# Stepwise mutation of an antibody Fv against a Cetobacterium HMA domain-containing protein

The target was an HMA domain-containing protein from Cetobacterium.

Target sequence: MKKTIWIKNFVSRENADNIKSVFTDIKEVDSITVDYDARTVVLKTSEVFSDAKIRELFKRANSTYEILKIE

Starting Fv, with heavy (HC) and light (LC) chains each numbered sequentially: VH: QVQLQQPGTDLVKPGASVKLSCKASGYIDTKIFFHWVKQRPGQGLEWIGNIHLGNGVINQNEKFKNKATLTVDKSSSTAYMHLSSLTSEDSAVYYCAILFEGEEYWGQGTTLTVSS VL: DIVMTQSQKFMSTSVGDRVSVTCKASQNVKKLVAWYQQKPGQSPKALIYSASHRFSGVPDRFTGSGSGTDFTLTISDVQSEDLTEYFCEQFYGYPWTFGGGTKLEIK

Predicted complex (target, then binder):
């Protein structure tokens, strides 16, 4: 599964990079790419993650952000 | 259903101050930003700034640094904007907005009139 | 501050036409542009995020395009309710800034 998380607001580059730490240890996550300048997070997984699950995982991050859409 | 409640109108004299409010109702969480936008009659939209409900982080347009002070009350899910030293240039509609679960919600706006 | 320029304040069109509203940024803002619709006496309504993606419930006749400095909102098969005002906004850098608006009018 590939999802693009469109971001309206990241507080800082360091704050944005903190998103990765939540996903690093999840077995079903193949990759996560945070692009601060494009305001995107691209998530690739071996199984389907619901939008609600993705939002919940983001809430665990030590980060302040504002999500536009998950597609 | 999420709604943002703003007072409809306020009439004030030059030199005074006013505190505008924006209350979110319905199911929301504290991990949201309240955005404030100014619209003068016949003019475009100006972004004033935002404030995070949960941790109080503020991002503000430098143009409004000495005009607007943003605060929140987490327990009531309410954002406030204090406008000081009012002039006719401050007469406008002031909107609040949030982005929650992929949807943008806007208040109806408060029409502020500063008249002598 | 990043200046967003909508060079035409007014545009004339007819129901059923195709119209394009343009917006130019004073610097590269990548794809970090949104489009808003505002009807008289109402708050703005978000139509497009990140240059080309529609918000939920926005009709397919609204399409966004562009990147860098040049952005376009295209309305195909214009409806009577579309004859109102449109604003672009950049959210690439603080302060976030809006274009001056373009009002669509009946021809």
């Amino acid at each position: 599964m590939k999802k693009t998380i469109w971001i309206k607001n990241f507080v800082s580059r360091e704050n944005a990079d903190n998103i990765k730490s939540v996903f690093t240890d999840i077995k079903e996550v193949d990759s996560i790419t945070v692009d601060y300048d494009a305001r995107t997070v691209v998530l690739k997984t071996s199984e389907v993650f619901s939008d609600a699950k993705i939002r919940e995982l983001f809430k665990r991050a030590n980060s302040t952000y504002e999500i536009l859409k998950i597609e | 259903q999420v709604q943002l409640q703003q007072p409809g109108t306020d009439l004030v004299k030059p030199g005074a101050s006013v505190k505008l409010s924006c209350k979110a109702s319905g199911y929301i969480d504290t991990k949201i930003f309240f955005h404030w936008v100014k619209q003068r009659p016949g003019q475009g939209l100006e972004w004033i700034g935002n404030i995070h409900l949960g941790n109080g982080v503020i991002n503000q347009n430098e143009k409004f640094k000495n005009k607007a002070t943003l605060t929140v009350d987490k327990s009531s899910s309410t954002a406030y904007m204090h406008l000081s030293s009012l002039t006719s240039e401050d007469s406008a509609v002031y909107y609040c907005a949030i982005l929650f679960e992929g949807e943008e919600y806007w208040g109806q706006g408060t029409t502020l009139t500063v008249s002598s | 501050d990043i200046v967003m320029t909508q060079s035409q304040k007014f545009m004339s069109t007819s129901v059923g036409d195709r119209v394009s509203v343009t917006c130019k940024a004073s610097q590269n803002v990548k794809k970090l542009v949104a489009w808003y619709q505002q009807k008289p006496g109402q708050s703005p309504k978000a139509l497009i995020y990140s240059a080309s993606h529609r918000f939920s419930g926005v009709p397919d006749r609204f399409t966004g395009s562009g990147s860098g400095t040049d952005f376009t909102l295209t309305i195909s098969d214009v409806q009577s309710e579309d004859l109102t005002e449109y604003f672009c906004e950049q959210f690439y850098g603080y302060p976030w800034t809006f274009g001056g608006g373009t009002k669509l009018e009946i021809k």

All structures and binding outcomes here were computed, and none was measured.

## Step 1: LC Y49->F/Y92->G

Given LC Y49->F/Y92->G, the Fv was predicted to bind better, and this design became the current lead. In the framework, LC Y49 had rested against target W6, L68 and K69 and hydrogen-bonded to E71. Phenylalanine gave up that bond but kept the ring contacts, which suited this largely nonpolar patch.

In CDR-L3, position 92 bonded to target R39 through its backbone, so glycine could do the same. LC K30 also came into contact with target D37. Neither mutation could be credited separately, and the contacts offered no clear reason for the gain.

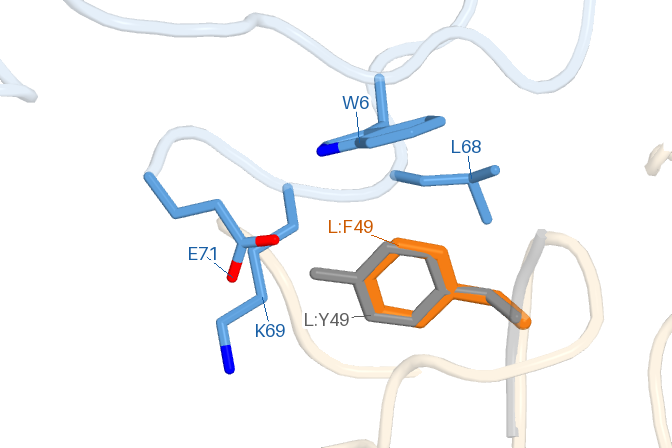
LC Y49->F beside target W6, L68, K69 and E71, with the old side chain in gray, the new one in orange and target residues in blue. Throughout, dashed lines are the polar contacts of just the one model drawn; some don't hold up in repeat predictions, and the text doesn't count them.

## Step 2: LC W96->S

Applied to the current lead, LC W96->S was predicted to be detrimental to binding, and it was dropped. The CDR-L3 tryptophan had lain against target K8 and N9, whereas serine made no lasting contact. The heavy chain suffered too: HC F33 left target N9, HC V57 left V11, and HC N55 lost its hydrogen bond to T64. The broad indole probably both covered the target and supported the neighboring loops.

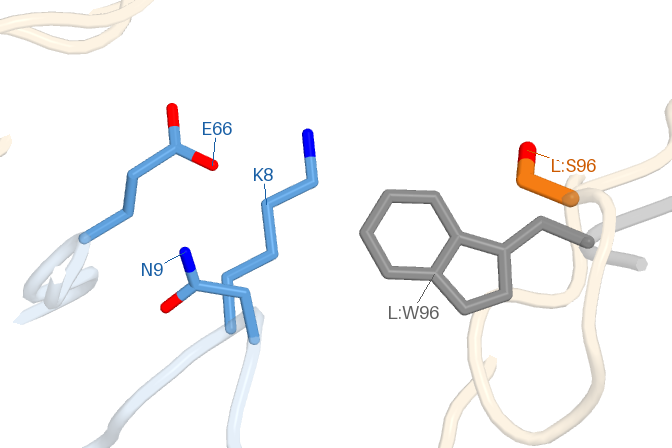
LC W96->S with target K8, N9 and E66.

## Step 3: LC L32->I

Taken on its own, LC L32->I appeared to disfavor binding strongly in the prediction, so leucine stayed. This CDR-L1 residue had leaned on target R39. Isoleucine kept that contact and added A38, but the salt bridge from LC E89 to target K8 disappeared. Branching closer to the backbone may have shifted how the light chain sat, even though size and hydrophobicity were conserved.

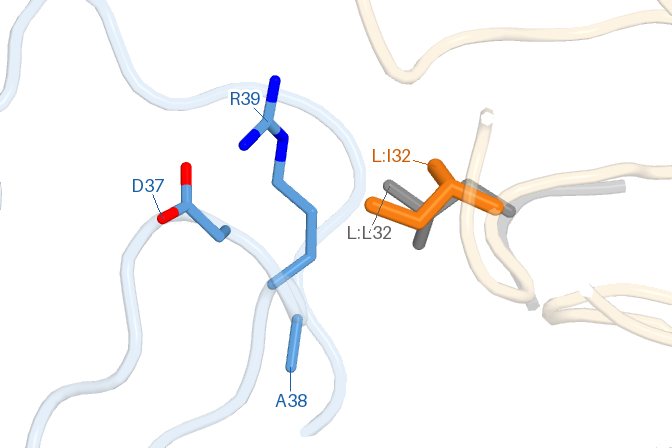
LC L32->I near target D37, A38 and R39.

## Step 4: HC L99->F/LC S56->T

I'd call HC L99->F/LC S56->T a predicted loser for binding, and the current lead stood. HC L99, in CDR-H3, had fitted among target K8, E66, I67 and L68. Phenylalanine lost I67, and HC E104 lost its salt bridge to target K8, perhaps because the ring crowded the lysine. In CDR-L2, LC S56 had only grazed target K69, and threonine made no stable contact. The heavy-chain mutation seemed the likelier cause, though it was not isolated.

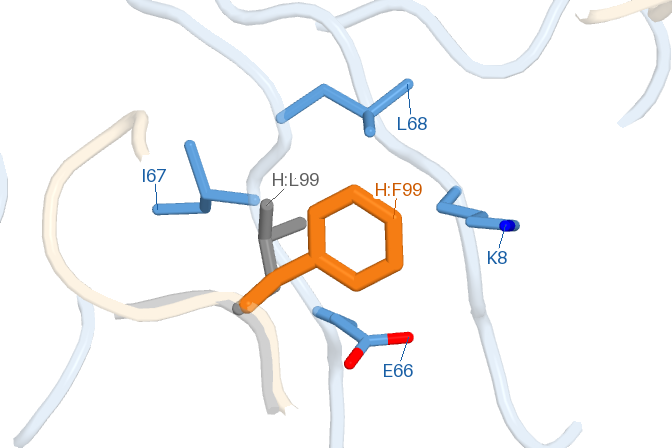
HC L99->F among target K8, E66, I67 and L68.

## Step 5: LC L32->V/S50->R

LC L32->V/S50->R left the modelled hold on the target far looser than the current lead's, and both were discarded. Valine, beta-branched like isoleucine, touched target A38 as well as R39. The CDR-L2 arginine kept serine's contact with target W6 and added a hydrogen bond to the A38 backbone.

While the light chain gained contacts, HC D29 and HC K31 lost their polar links to target K59, and HC H35 no longer pressed against E66. This suggested that the Fv had tilted, although either mutation could have been responsible.

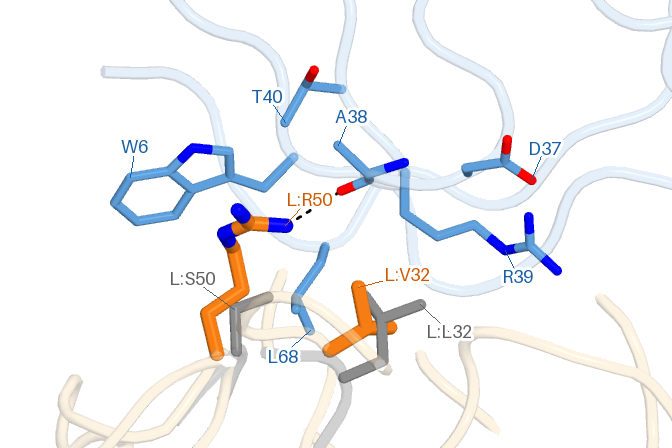
LC L32->V/S50->R with target W6, D37, A38, R39, T40 and L68.

## Step 6: HC N59->G/L99->R

With HC N59->G/L99->R, the Fv was expected to bind worse, and the pair was set aside. Glycine removed only a marginal CDR-H2 contact with target N9. Arginine formed a salt bridge with target E66, but it lost I67 and put a positive charge beside K8. The bridge from HC E104 to K8 broke again, and HC E101 left target R55. Disturbing the lysine plausibly cost more than the new ion pair returned.

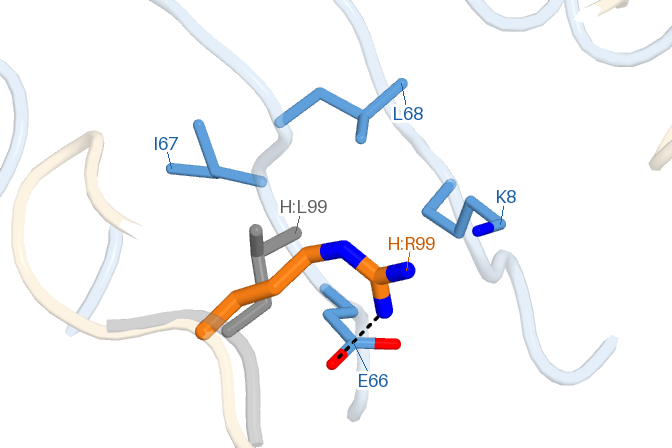
HC L99->R among target K8, E66, I67 and L68.

## Step 7: HC F33->N/LC Y94->I

Applied together, HC F33->N/LC Y94->I was predicted to harm binding, so the current lead was unchanged. In CDR-H1, phenylalanine had covered target N9, T64 and E66, while asparagine hydrogen-bonded to E66 and the T64 backbone. In CDR-L3, isoleucine exchanged tyrosine's hydrogen bond to target N9 for nonpolar contact with V11. HC V57 also moved from target V11 to T64, and HC L99 left K8. This step alone could not apportion the loss.

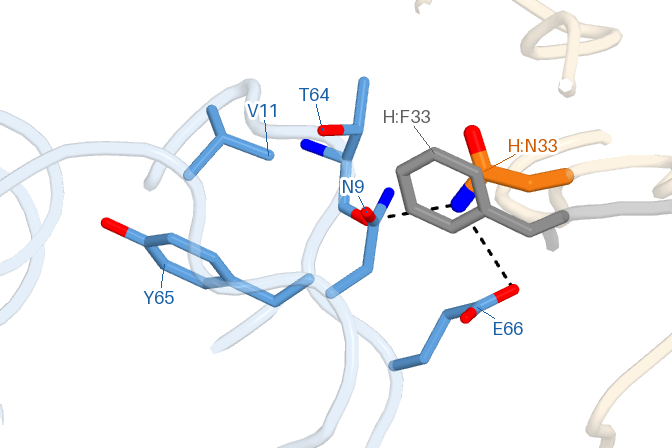
HC F33->N facing target N9, V11, T64, Y65 and E66.

## Step 8: LC F55->L/Y94->W

Taken as a pair, LC F55->L/Y94->W appeared to weaken computed binding and was not kept. LC F55, in CDR-L2, had brushed target L68, and LC Y94 had bonded to N9. Neither replacement engaged the target consistently, and HC L99 slipped off I67. Leucine may have been too short and tryptophan too bulky for their respective sites.

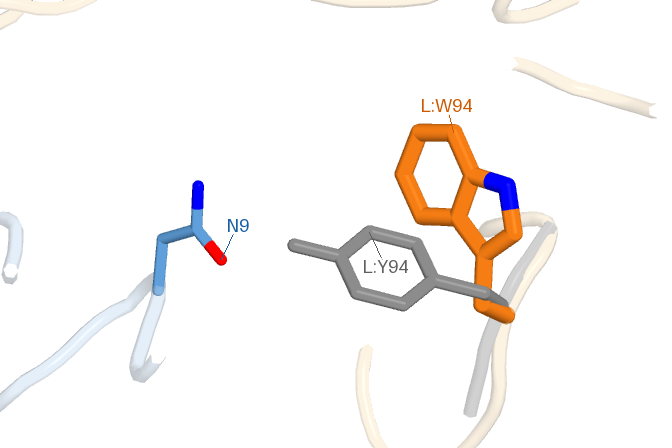
LC Y94->W near target N9.

## Step 9: HC H35->S/LC Y94->E

I'd call HC H35->S/LC Y94->E about neutral for predicted binding, and the current lead remained. Serine gave up the CDR-H1 histidine's hydrogen bond and close fit to target E66, and glutamate at LC 94 only skimmed N9. New contacts from HC F33 to target V11 and from LC S56 to K69 may have compensated. Neither original hydrogen bond looked indispensable.

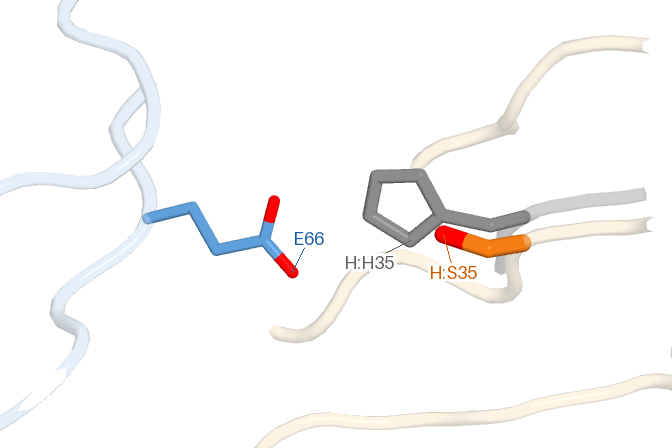
HC H35->S beside target E66.

## Step 10: HC N50->H

HC N50->H left the predicted hold much as it was and was not carried forward. The larger CDR-H2 side chain settled against target N9, which asparagine had scarcely reached, but LC Y94 lost its hydrogen bond to that residue. One contact apparently replaced another of similar worth.

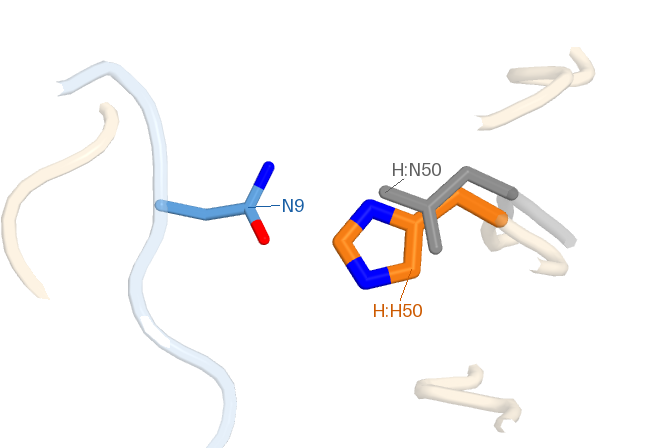
HC N50->H beside target N9.

## Step 11: HC F33->N

Given HC F33->N alone, the Fv was predicted to bind better, and this became the current lead. Asparagine again hydrogen-bonded to target E66 and the T64 backbone, polar groups that a phenyl ring could cover but not satisfy. HC K31 and HC H52 gained contacts with target S63, although HC D29 lost its salt bridge to K59 and HC N55 its bond to T64.

This design differed from that of step 7 only at LC 94, which pinned the earlier loss on isoleucine in that background. A helpful mutation had been masked by its partner.

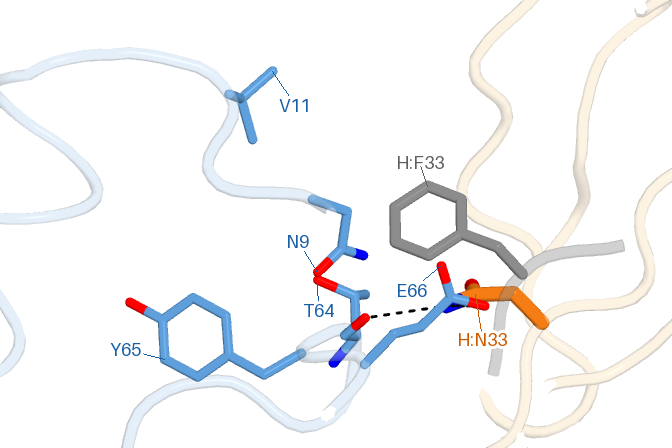
HC F33->N with target N9, V11, T64, Y65 and E66.

## Step 12: LC F91->M

Applied to the new lead, LC F91->M was predicted to be roughly neutral, and phenylalanine was retained. Methionine preserved this CDR-L3 position's contact with target K8 and its backbone bond to R39, but lost L68. HC L99 regained target K8 and HC D29 regained K59, while HC N33 lost its bond to E66 and LC E89 its bridge to K8. Since losing that bridge was tolerated here, it probably did not explain step 3 by itself.

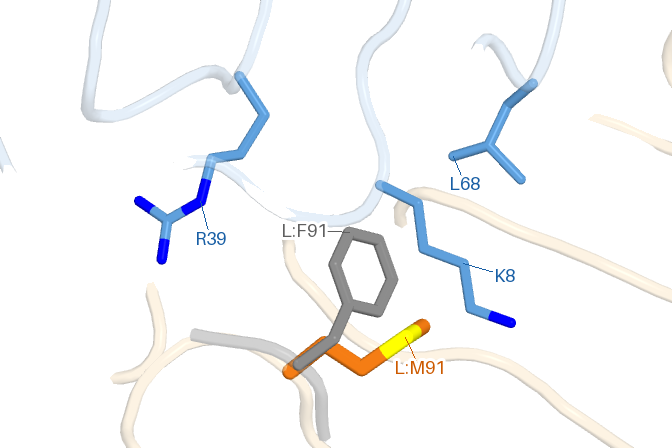
LC F91->M with target K8, R39 and L68.

## Step 13: HC V57->T/LC G92->Y

Taken together, HC V57->T/LC G92->Y appeared to favor modelled binding, and both entered the current lead. In CDR-H2, valine had by now no persistent contact, and threonine just reached target T64. The restored LC Y92 made the same backbone bond to target R39 as glycine. Threonine may have suited the polar edge, or tyrosine may have stiffened its loop, but the contacts changed too little to explain the gain.

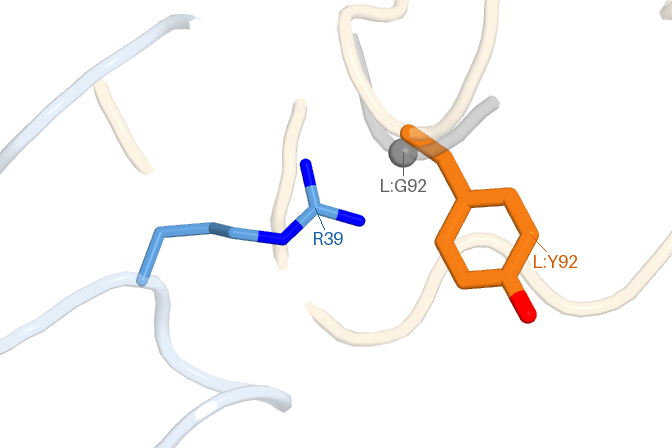
LC G92->Y beside target R39.

## Step 14: HC L99->F/LC F49->L

I'd call HC L99->F/LC F49->L a loser by a wide margin in predicted binding, and it was rejected. Phenylalanine at HC 99 added contact with target K8, yet the salt bridge from HC E104 vanished once more. Leucine at LC 49 still met target W6 and L68 but not K69, and LC F55 came away from L68. The larger loss than in step 4 hinted that the ring at LC 49 mattered, although the backgrounds differed.

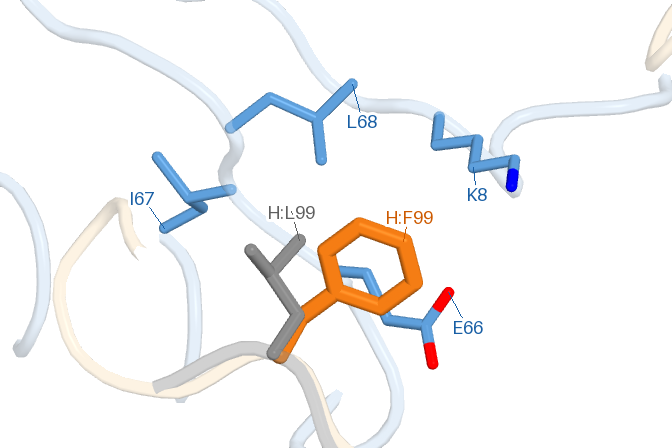
HC L99->F with target K8, E66, I67 and L68.

## Step 15: HC K31->Y/LC F49->Y

HC K31->Y/LC F49->Y left the computed hold far looser, and the current lead stood. In CDR-H1, tyrosine still lay against target K59 and S63 but lacked lysine's backbone hydrogen bond to K59. LC Y49 kept the contacts with target W6, L68 and K69 without recovering the bond to E71, possibly leaving its hydroxyl unsatisfied. HC D29 and LC Y36 actually gained polar links to target K59 and K8, respectively, so the contacts did not account for so large a loss.

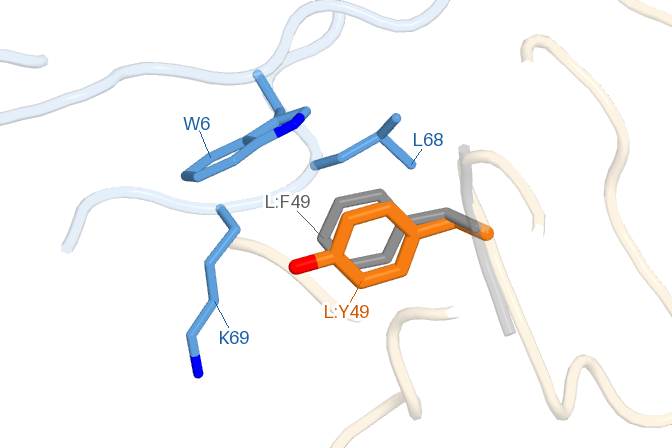
LC F49->Y against target W6, L68 and K69.

## The final design and what the target wanted

The best design came from step 13 and was predicted to bind far better than the start, with a confidently modelled interface. Its net mutations were HC F33->N/V57->T and LC Y49->F.

Final sequence: VH: QVQLQQPGTDLVKPGASVKLSCKASGYIDTKINFHWVKQRPGQGLEWIGNIHLGNGTINQNEKFKNKATLTVDKSSSTAYMHLSSLTSEDSAVYYCAILFEGEEYWGQGTTLTVSS VL: DIVMTQSQKFMSTSVGDRVSVTCKASQNVKKLVAWYQQKPGQSPKALIFSASHRFSGVPDRFTGSGSGTDFTLTISDVQSEDLTEYFCEQFYGYPWTFGGGTKLEIK

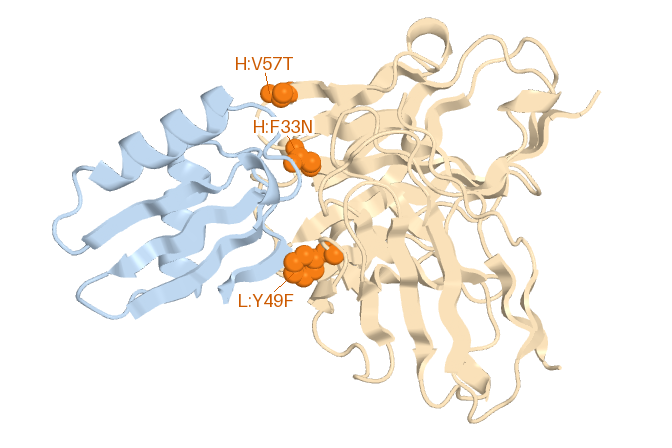
The final complex, with the target in pale blue, the binder in pale orange and side chains that differ from the start as orange spheres.

The predictions favored surrounding target K8 with the acidic HC E104 and LC E89 and the bulky LC W96 and F91, with methionine tolerated at LC 91. Along target S63, T64 and E66, they favored hydrogen-bonding partners, most clearly asparagine at HC 33, accompanied by HC H52 and the apparently replaceable HC H35. The best design also placed phenylalanine at LC 49 against target W6 and L68, leucine at LC 32 against R39, leucine at HC 99 against E66 and L68, tyrosine at LC 94 against V11, and lysine at HC 31 beside K59.

Direct comparisons argued against serine at LC 96 and isoleucine at LC 32 or LC 94. Paired mutations cast less certain doubt on valine at LC 32, leucine at LC 49, tryptophan at LC 94 and tyrosine at HC 31. They also argued against aromatic or positively charged residues at HC 99, where every replacement came with weaker predicted binding and loss of the salt bridge from HC E104 to target K8.